# Redesigning a Nanobody Against a Bacterial SH3 Domain-Containing Protein, One Variant at a Time

The target is an SH3 domain-containing protein from bacteria, and the binder is a nanobody, numbered straight along its chain.

Target sequence: MALLRVSGFHNIAAQPQREEELILNTAHIMLAYPDIQSPSRGTLVQLVHGDQILIAMKFDEFWTLVQRET

Starting nanobody: DVQLVESGGGSVQAGGSLRLSCAASGKILSILSMGWFRQAPGKEREGVAAGSSSSGRTYYADSVKGRFTVSLDNAENTVYLQMNSLKPEDTALYYCAALVVLEDSDGDYYFIQYWGQGTQVTVSS

A model of the two together, with the target as the first chain:
């Protein structure tokens, strides 16, 4: 378990509006994918409570960060 | 529009087994993942198990590892949950969820999560 400080969006709609800093608990990650709309810049993260967030980091970088910190 | 239909819930004594299934139907470009969440009265909804259609990766909550198995049939857009060695703590409303890729009228892709209506699982001691 680690707390990550990342940039991204709390995305209830498909269109992100405001990038903000987020604290992500790695224990809350279910699955992650490259962002459909911007795969070179973003990662979609599915959370254990049912919500999704969009991380402003491409998938390979994000996953490396997660593995390094856990 | 997309619909998720769960089946297989019911009542069983502790130590028993149940198999849940959930099929997605409707206009779907592709499915990123399918899985199961549960919510017991007075508790927050929690992810139980899920699988990625593209990578084959799976997720299991720590409380169900070794007892539950999630599987996907990509050809049928169907997810299953085999629940073995059931405990009273597993009593909850189980929801199927699918993260789906859709295409809008401009040809842009987007994703949306659909939920089933839930199926009750009750495990008595």
């Amino acid at each position: 378990m680690a707390l990550l400080r990342v940039s991204g969006f709390h995305n209830i709609a498909a269109q992100p509006q405001r990038e903000e800093e987020l604290i992500l608990n790695t224990a809350h990650i279910m699955l992650a994918y490259p962002d459909i709309q911007s795969p070179s810049r973003g990662t979609l993260v599915q959370l254990v409570h049912g919500d999704q967030i969009l991380i402003a980091m491409k998938f390979d970088e994000f996953w490396t960060l997660v593995q390094r910190e856990t | 529009d997309v619909q998720l239909v769960e089946s297989g819930g019911g009542s069983v004594q502790a130590g028993g087994s149940l198999r849940l299934s959930c099929a997605a139907s409707g206009k779907i470009l592709s499915i990123l993942s399918m899985g199961w969440f549960r919510q017991a009265p007075g508790k927050e909804r929690e992810g139980v198990a899920a699988g990625s259609s593209s990578s084959g990766r799976t997720y299991y909550a720590d409380s169900v590892k070794g007892r539950f198995t999630v599987s996907l049939d990509n050809a049928e857009n169907t997810v299953y949950l085999q629940m073995n060695s059931l405990k009273p703590e597993d009593t909850a409303l189980y929801y199927c969820a699918a993260l789906v890729v859709l295409e809008d009228s401009d040809g842009d892709y987007y994703f949306i999560q659909y939920w089933g209506q839930g199926t009750q699982v009750t495990v008595s001691s």

Nothing here comes from a lab bench: the structures are models, and every effect on binding is a computed prediction.

## 1. F to R at position 111

We begin in CDR3, the nanobody's third binding loop. F111 is a large aromatic residue, and in the starting design it rests against the target's L44. The mutation replaces it with arginine, which is long, flexible and positively charged. Would you make that trade?

The variant is predicted to bind more tightly, and it becomes our template. In the model, R111 forms a salt bridge with the target's D35 and also hydrogen-bonds to Q37. The likely reason is charge: arginine can pair with an acidic residue, and phenylalanine cannot.

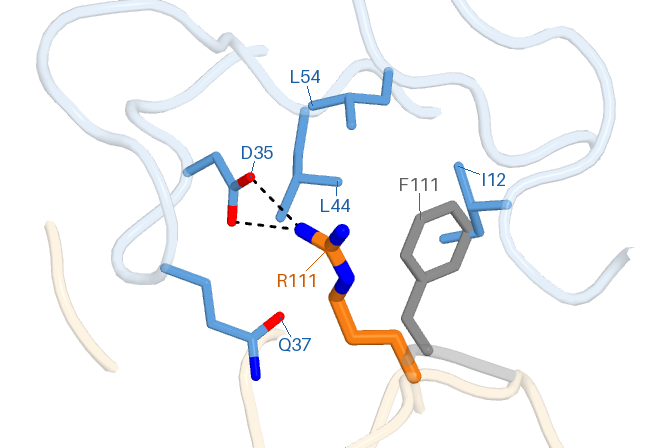
Close-up of F111R, with the old side chain in gray, the new one in orange and the target's residues, including D35, Q37 and L44, in blue. Dashes in these pictures mark polar contacts in a single prediction; only those that persist from model to model count as bonds in the text.

## 2. Y to V at position 59

Now to CDR2. Y59 lies against two hydrophobic target residues, M30 and L31. The mutation puts valine there, which is still hydrophobic but much smaller and no longer aromatic.

This one is a poorer predicted binder, so the template stays as it was. V59 still reaches both M30 and L31, so the list of neighbors doesn't separate the two designs. What differs is the side chain itself, and the loss probably reflects valine's smaller surface.

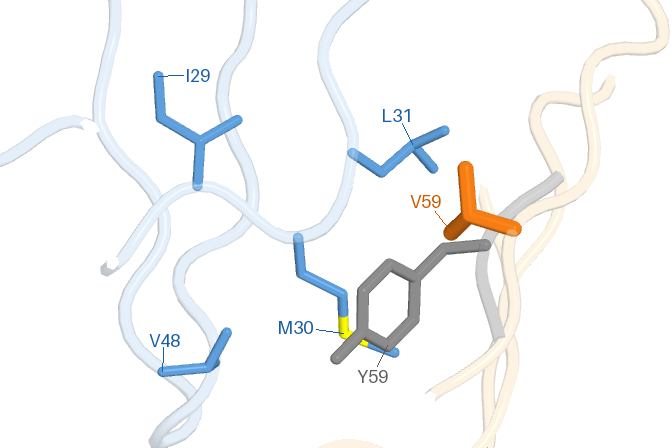
Close-up of Y59V, with the target's M30, L31 and V48 among the residues drawn.

## 3. L to A at position 32, with L to I at position 99

Here two mutations arrive together. L32, in CDR1, sits on the target's Y33. L99, in CDR3, touches I12 and Q52. Alanine goes in at 32 and isoleucine at 99.

Predicted binding is much weaker, and the template holds. A32 still meets Y33, while I99 keeps Q52 but loses I12. Alanine is far smaller than leucine, so thinner packing is a reasonable guess, but this variant can't tell us which mutation does the damage.

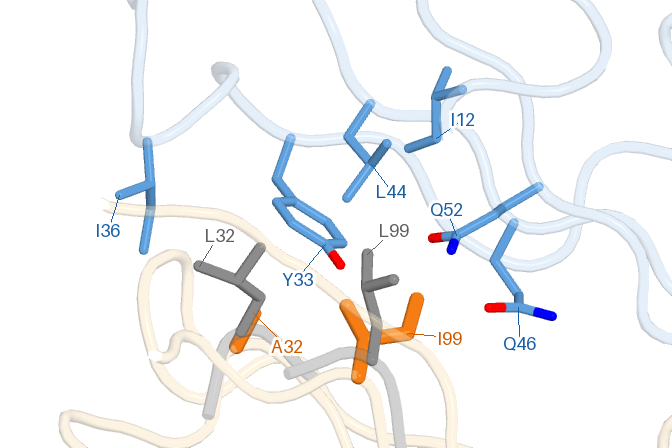
Close-up of L32A and L99I, with the target's I12, Y33 and Q52 among the residues drawn.

## 4. S to Q at position 55, with Q to L at position 113

Another pair. S55, in CDR2, is only loosely near the target's Y33 and P34. Q113, in CDR3, is busier: it hydrogen-bonds to Q46, to Q52 and to the backbone of G50. The mutations place glutamine at 55 and leucine at 113.

The variant falls far behind in the prediction, and we keep the template. Q55 now rests on Y33, but L113 has only loose contact with Q46, G50 and Q52. Leucine's side chain can't hydrogen-bond, which probably hurts beside such polar neighbors. Still, the two mutations were never separated.

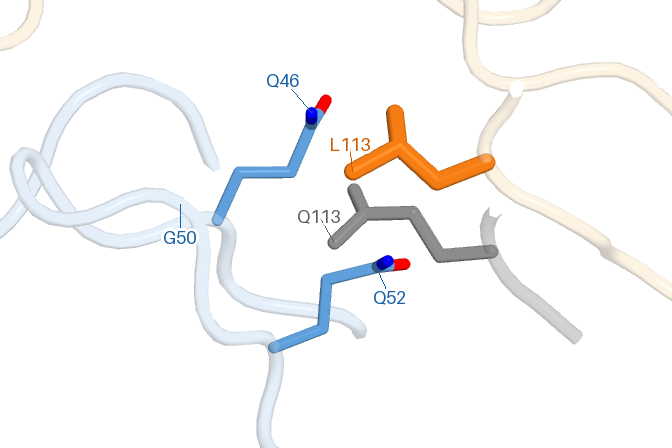
Close-up of Q113L, with the target's Q46, G50 and Q52.

## 5. L to I at position 32

Back to CDR1, this time with a single mutation. L32 packs against the target's Y33, and isoleucine takes its place: same atoms, different branching.

Predicted binding is weaker, and the template is unchanged. I32 still sits on Y33. Elsewhere, some contacts appear and others vanish; L99, for instance, picks up Y33 and gives up I12. Honestly, the contacts don't explain this result.

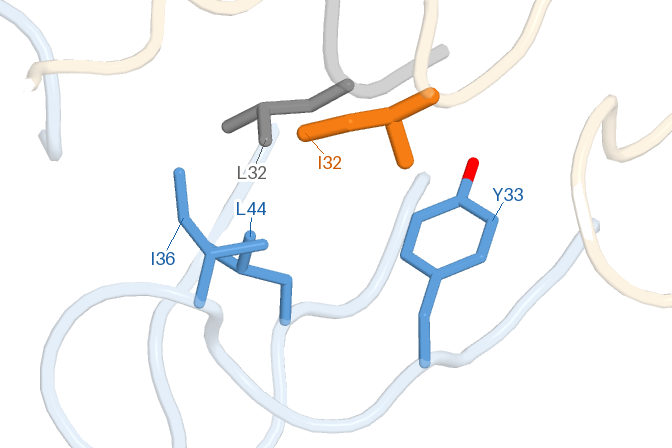
Close-up of L32I, with the target's Y33, I36 and L44.

## 6. R to L at position 111

We return to the arginine that entered in the first variant. R111 holds a salt bridge with the target's D35 and a hydrogen bond to Q37. The mutation swaps in leucine, which is hydrophobic and uncharged.

The variant comes out behind in the prediction, so R111 stays in the template. L111 turns to hydrophobic company, packing on I36 and L44, but it can't replace the salt bridge or the hydrogen bond. Alongside the first variant, this suggests that charge matters here.

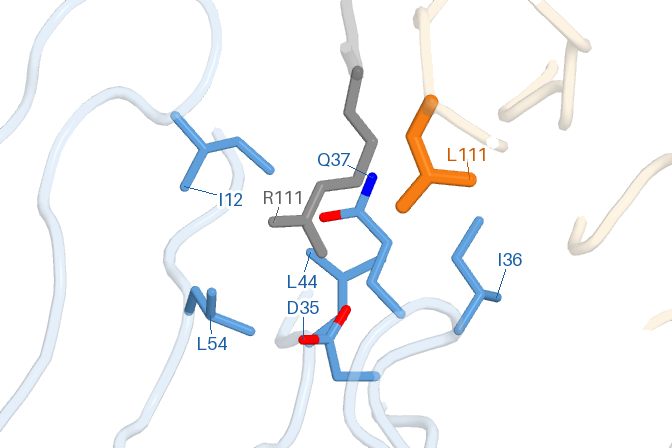
Close-up of R111L, with the target's D35, I36, Q37 and L44 among the residues drawn.

## 7. S to D at position 33

Next door to L32 in CDR1 is S33, a small polar residue that packs on the target's Y33 and hydrogen-bonds to it. The mutation brings in aspartate, slightly larger and negatively charged.

Predicted binding is improved, and this variant becomes the new template. D33 keeps the hydrogen bond to Y33, adds one to Q46 and also touches L31. The likely benefit is that extra polar contact, made by a side chain that is still compact.

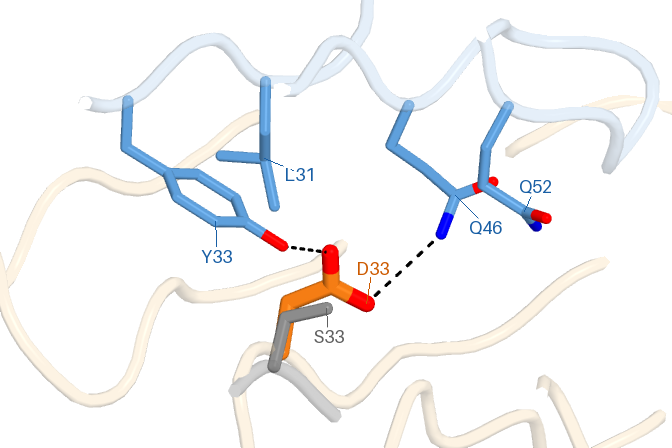
Close-up of S33D, with the target's L31, Y33 and Q46 among the residues drawn.

## 8. L to N at position 32, with T to S at position 58

L32 in CDR1 now touches the target's Y33 and I36. T58, in CDR2, is only loosely near L31. The two mutations are asparagine at 32 and serine at 58.

This variant is predicted to bind much more weakly, and the template stands. N32 keeps Y33 but loses I36, while S58 is as loosely placed as T58 was. Asparagine is polar and a poor match for a hydrophobic neighbor like I36, so position 32 is the natural suspect, though the pair leaves that unproven.

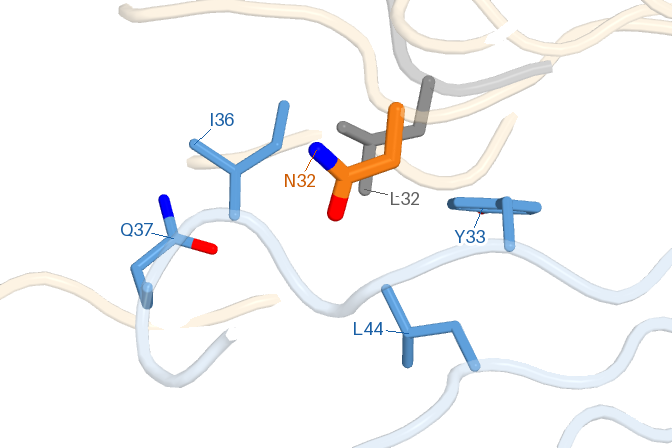
Close-up of L32N, with the target's Y33 and I36 among the residues drawn.

## 9. R to F at position 57

R57, in CDR2, has only loose contact with the target's L31, A32 and W63. The mutation trades its positive charge for an aromatic ring.

Predicted binding is essentially unchanged, and the template is kept. F57 does find new partners, packing on A32, Y33 and F59 of the target. More contact on paper doesn't translate into a predicted gain, and the model gives no clear reason why.

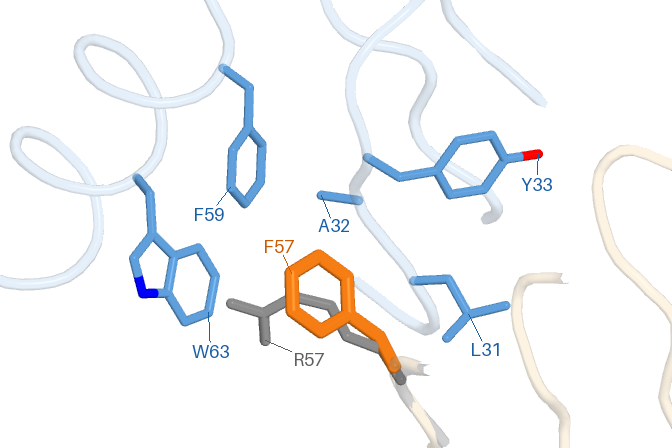
Close-up of R57F, with the target's A32, Y33, F59 and W63 among the residues drawn.

## 10. D to Y at position 33, with Y to K at position 59

Two familiar positions change at once. D33 hydrogen-bonds to the target's Y33 and Q46, and Y59 packs on M30, L31 and V48. The mutations put tyrosine at 33 and lysine at 59.

The variant is a far poorer predicted binder, and the template survives. The model can't settle on a trustworthy placement for it, so there are no new contacts to read. Lysine's charge looks out of place among hydrophobic residues, but the share owed to each mutation is unknown.

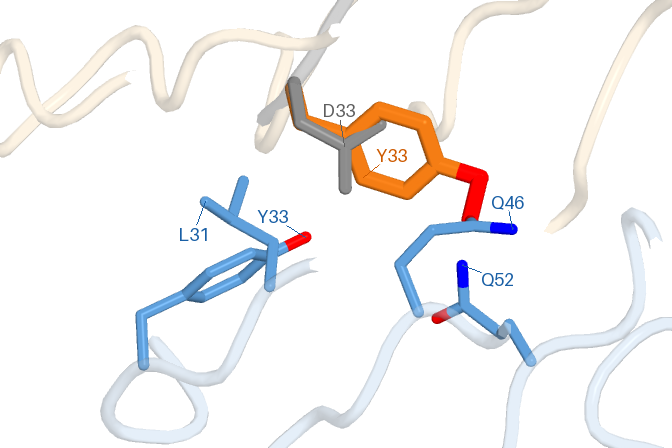
Close-up of D33Y, with the target's L31, Y33 and Q46 among the residues drawn.

## 11. L to R at position 32, with L to M at position 99

Positions 32 and 99 change together again. L32 touches the target's Y33 and I36, and L99 touches I12 and Q52. This time arginine goes in at 32 and methionine at 99.

The variant comes out ahead in the prediction, and both mutations enter the template. R32 stays packed on Y33 and its side chain hydrogen-bonds to the backbone of P34. M99 keeps Q52 and reaches L44. Arginine's ability to pack and hydrogen-bond at once may well help, but the pair shares the credit.

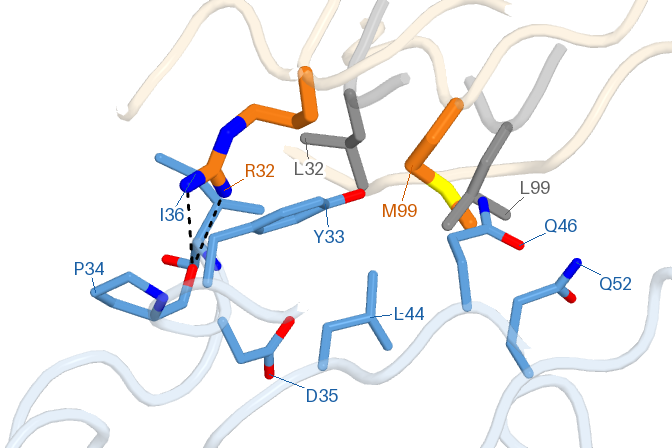
Close-up of L32R and L99M, with the target's Y33, P34, L44 and Q52 among the residues drawn.

## 12. Y to R at position 59

Y59 in CDR2 packs on the target's M30 and V48. The mutation replaces it with arginine, and nothing else changes.

Predicted binding is far weaker, so Y59 remains. Once more the model offers no placement we can rely on. A likely reason is that a charged side chain suits these hydrophobic neighbors poorly.

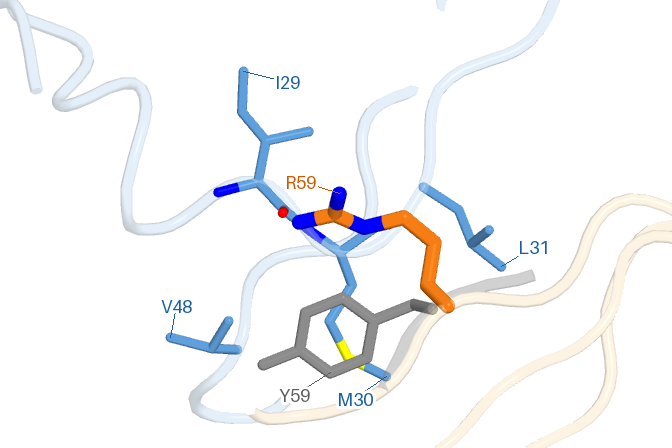
Close-up of Y59R, the variant laid onto the earlier design's pose, with the target's M30, L31 and V48 among the residues drawn.

## 13. Y to L at position 109

In CDR3, Y109 has only a loose brush with the target's Q37. The mutation exchanges the aromatic ring for leucine.

The prediction barely moves, and the template is retained. L109 packs on I36, a sensible hydrophobic match, but the model sees no overall advantage in it.

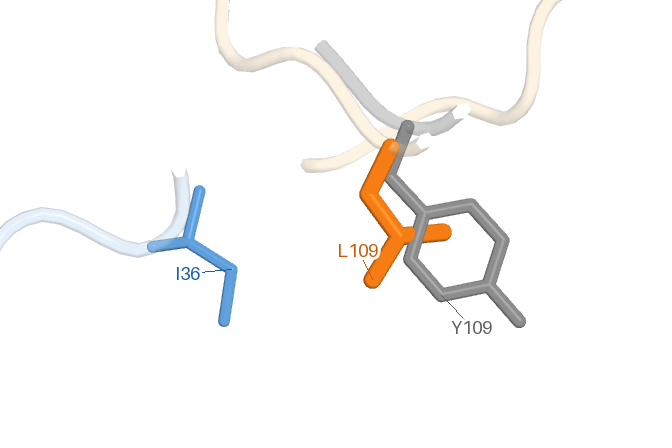
Close-up of Y109L, with the target's I36.

## 14. D to L at position 33, with S to N at position 52

D33 hydrogen-bonds to the target's Y33 and Q46 and packs on both, as well as on L31. S52, in CDR2, is loosely near L31 and Y33. Leucine goes in at 33 and asparagine at 52.

This variant lands far behind in the prediction, and the template stays. L33 touches the same three residues but makes no hydrogen bonds, and N52 sits as loosely as S52 did. Losing those polar links is the likelier cause, though the mutations weren't tested apart.

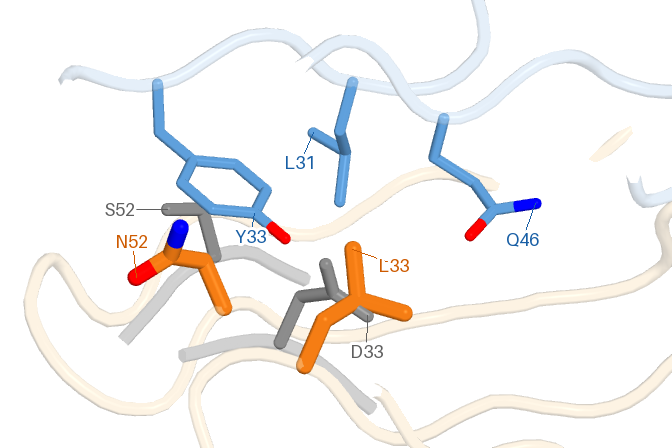
Close-up of D33L and S52N, with the target's L31, Y33 and Q46.

## 15. D to R at position 33

The same aspartate, with its hydrogen bonds to the target's Y33 and Q46, now changes alone. Arginine reverses the charge and adds length.

The variant is predicted to bind far more weakly, and D33 is kept. No dependable pose emerges. Size, charge or both could be to blame.

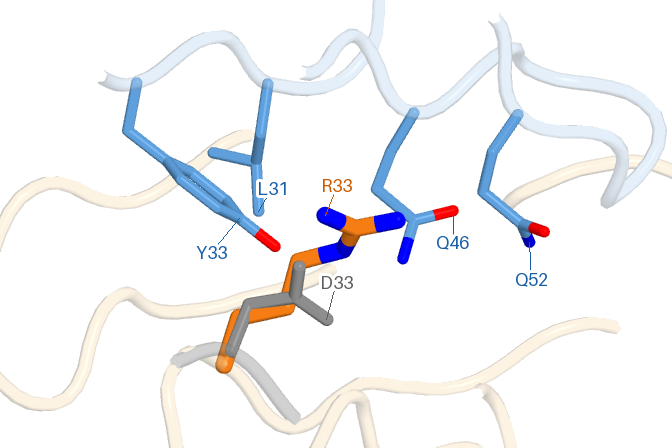
Close-up of D33R, the variant laid onto the earlier design's pose, with the target's L31, Y33 and Q46 among the residues drawn.

## 16. S to G at position 52, with Y to T at position 59

Both mutations fall in CDR2. S52 is loosely near the target's L31 and Y33, and Y59 packs on M30 and V48. They become glycine and threonine.

Predicted binding is sharply reduced, and the template holds. G52 stays loosely near L31 alone. T59 touches M30 and L31 but loses V48. Threonine is much smaller than tyrosine, which fits a loss of packing, though glycine may contribute.

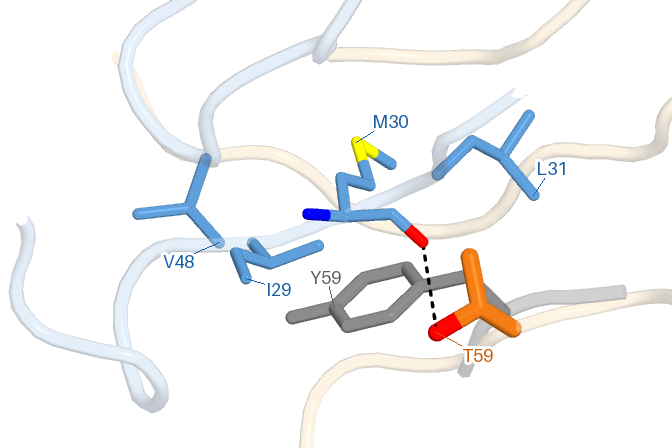
Close-up of Y59T, with the target's M30, L31 and V48 among the residues drawn.

## 17. Y to N at position 110

Y110, in CDR3, is only loosely near the target's Q37. Asparagine replaces it, smaller and more polar.

Predicted binding is about the same, and the template doesn't change. N110 is just as loosely placed, so a small effect is what we might expect.

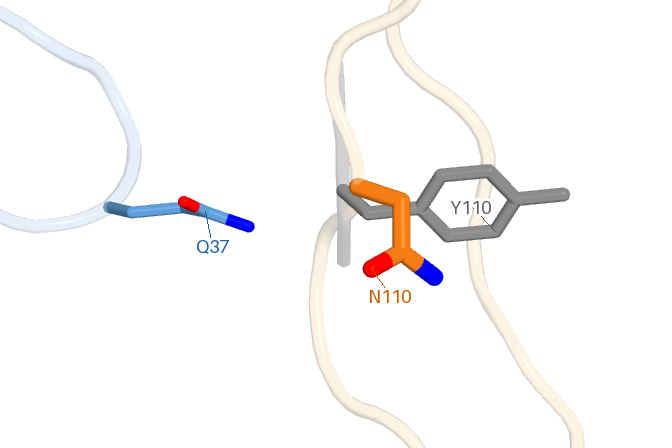
Close-up of Y110N, with the target's Q37.

## 18. Y to I at position 109

Y109 still has its loose contact with the target's Q37. The mutation puts isoleucine there.

Again the prediction is level, and the template carries on. I109 packs on I36, much as leucine did, and again without a predicted benefit.

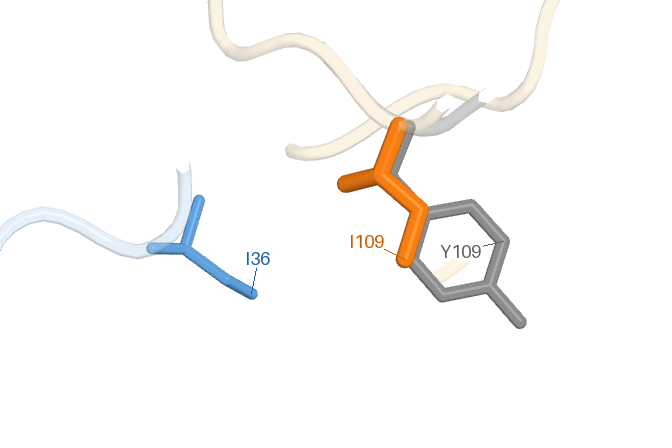
Close-up of Y109I, with the target's I36.

## The best design, and what this target wants

The best design overall is the template from variant 11, carrying L32R, S33D, L99M and F111R. It is predicted to bind far more tightly than the starting nanobody.

Best design: DVQLVESGGGSVQAGGSLRLSCAASGKILSIRDMGWFRQAPGKEREGVAAGSSSSGRTYYADSVKGRFTVSLDNAENTVYLQMNSLKPEDTALYYCAAMVVLEDSDGDYYRIQYWGQGTQVTVSS

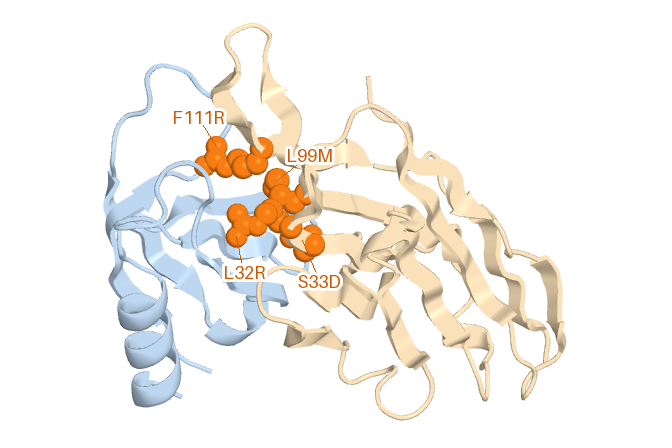
The whole final complex, with the target in pale blue, the binder in pale orange and the side chains that differ from the start as orange spheres.

So what do the predictions favor in a binder for this target?

At position 111, they favor a positive charge facing the target's D35 and Q37; both hydrophobic residues tried there do worse. At 33, they favor a compact acid that hydrogen-bonds to Y33 and Q46. Arginine fails there on its own, and leucine and tyrosine fail in pairs.

At 59, keep the tyrosine against M30 and V48. Valine and arginine each lose alone, and lysine and threonine lose in company. Small or positively charged replacements are the ones to avoid.

At 32, arginine looks best, beside Y33 and the backbone of P34, but it was tested only with methionine at 99, so neither has sole credit. At 113, glutamine's hydrogen bonds look worth keeping, though the one test there was also a pair.

Positions 57, 109 and 110 appear tolerant: new hydrophobic contacts at 57 and 109 bring no predicted gain. The broader lesson is that charge pays only in the right place. Arginine is favored opposite D35, yet disfavored at 33 and 59.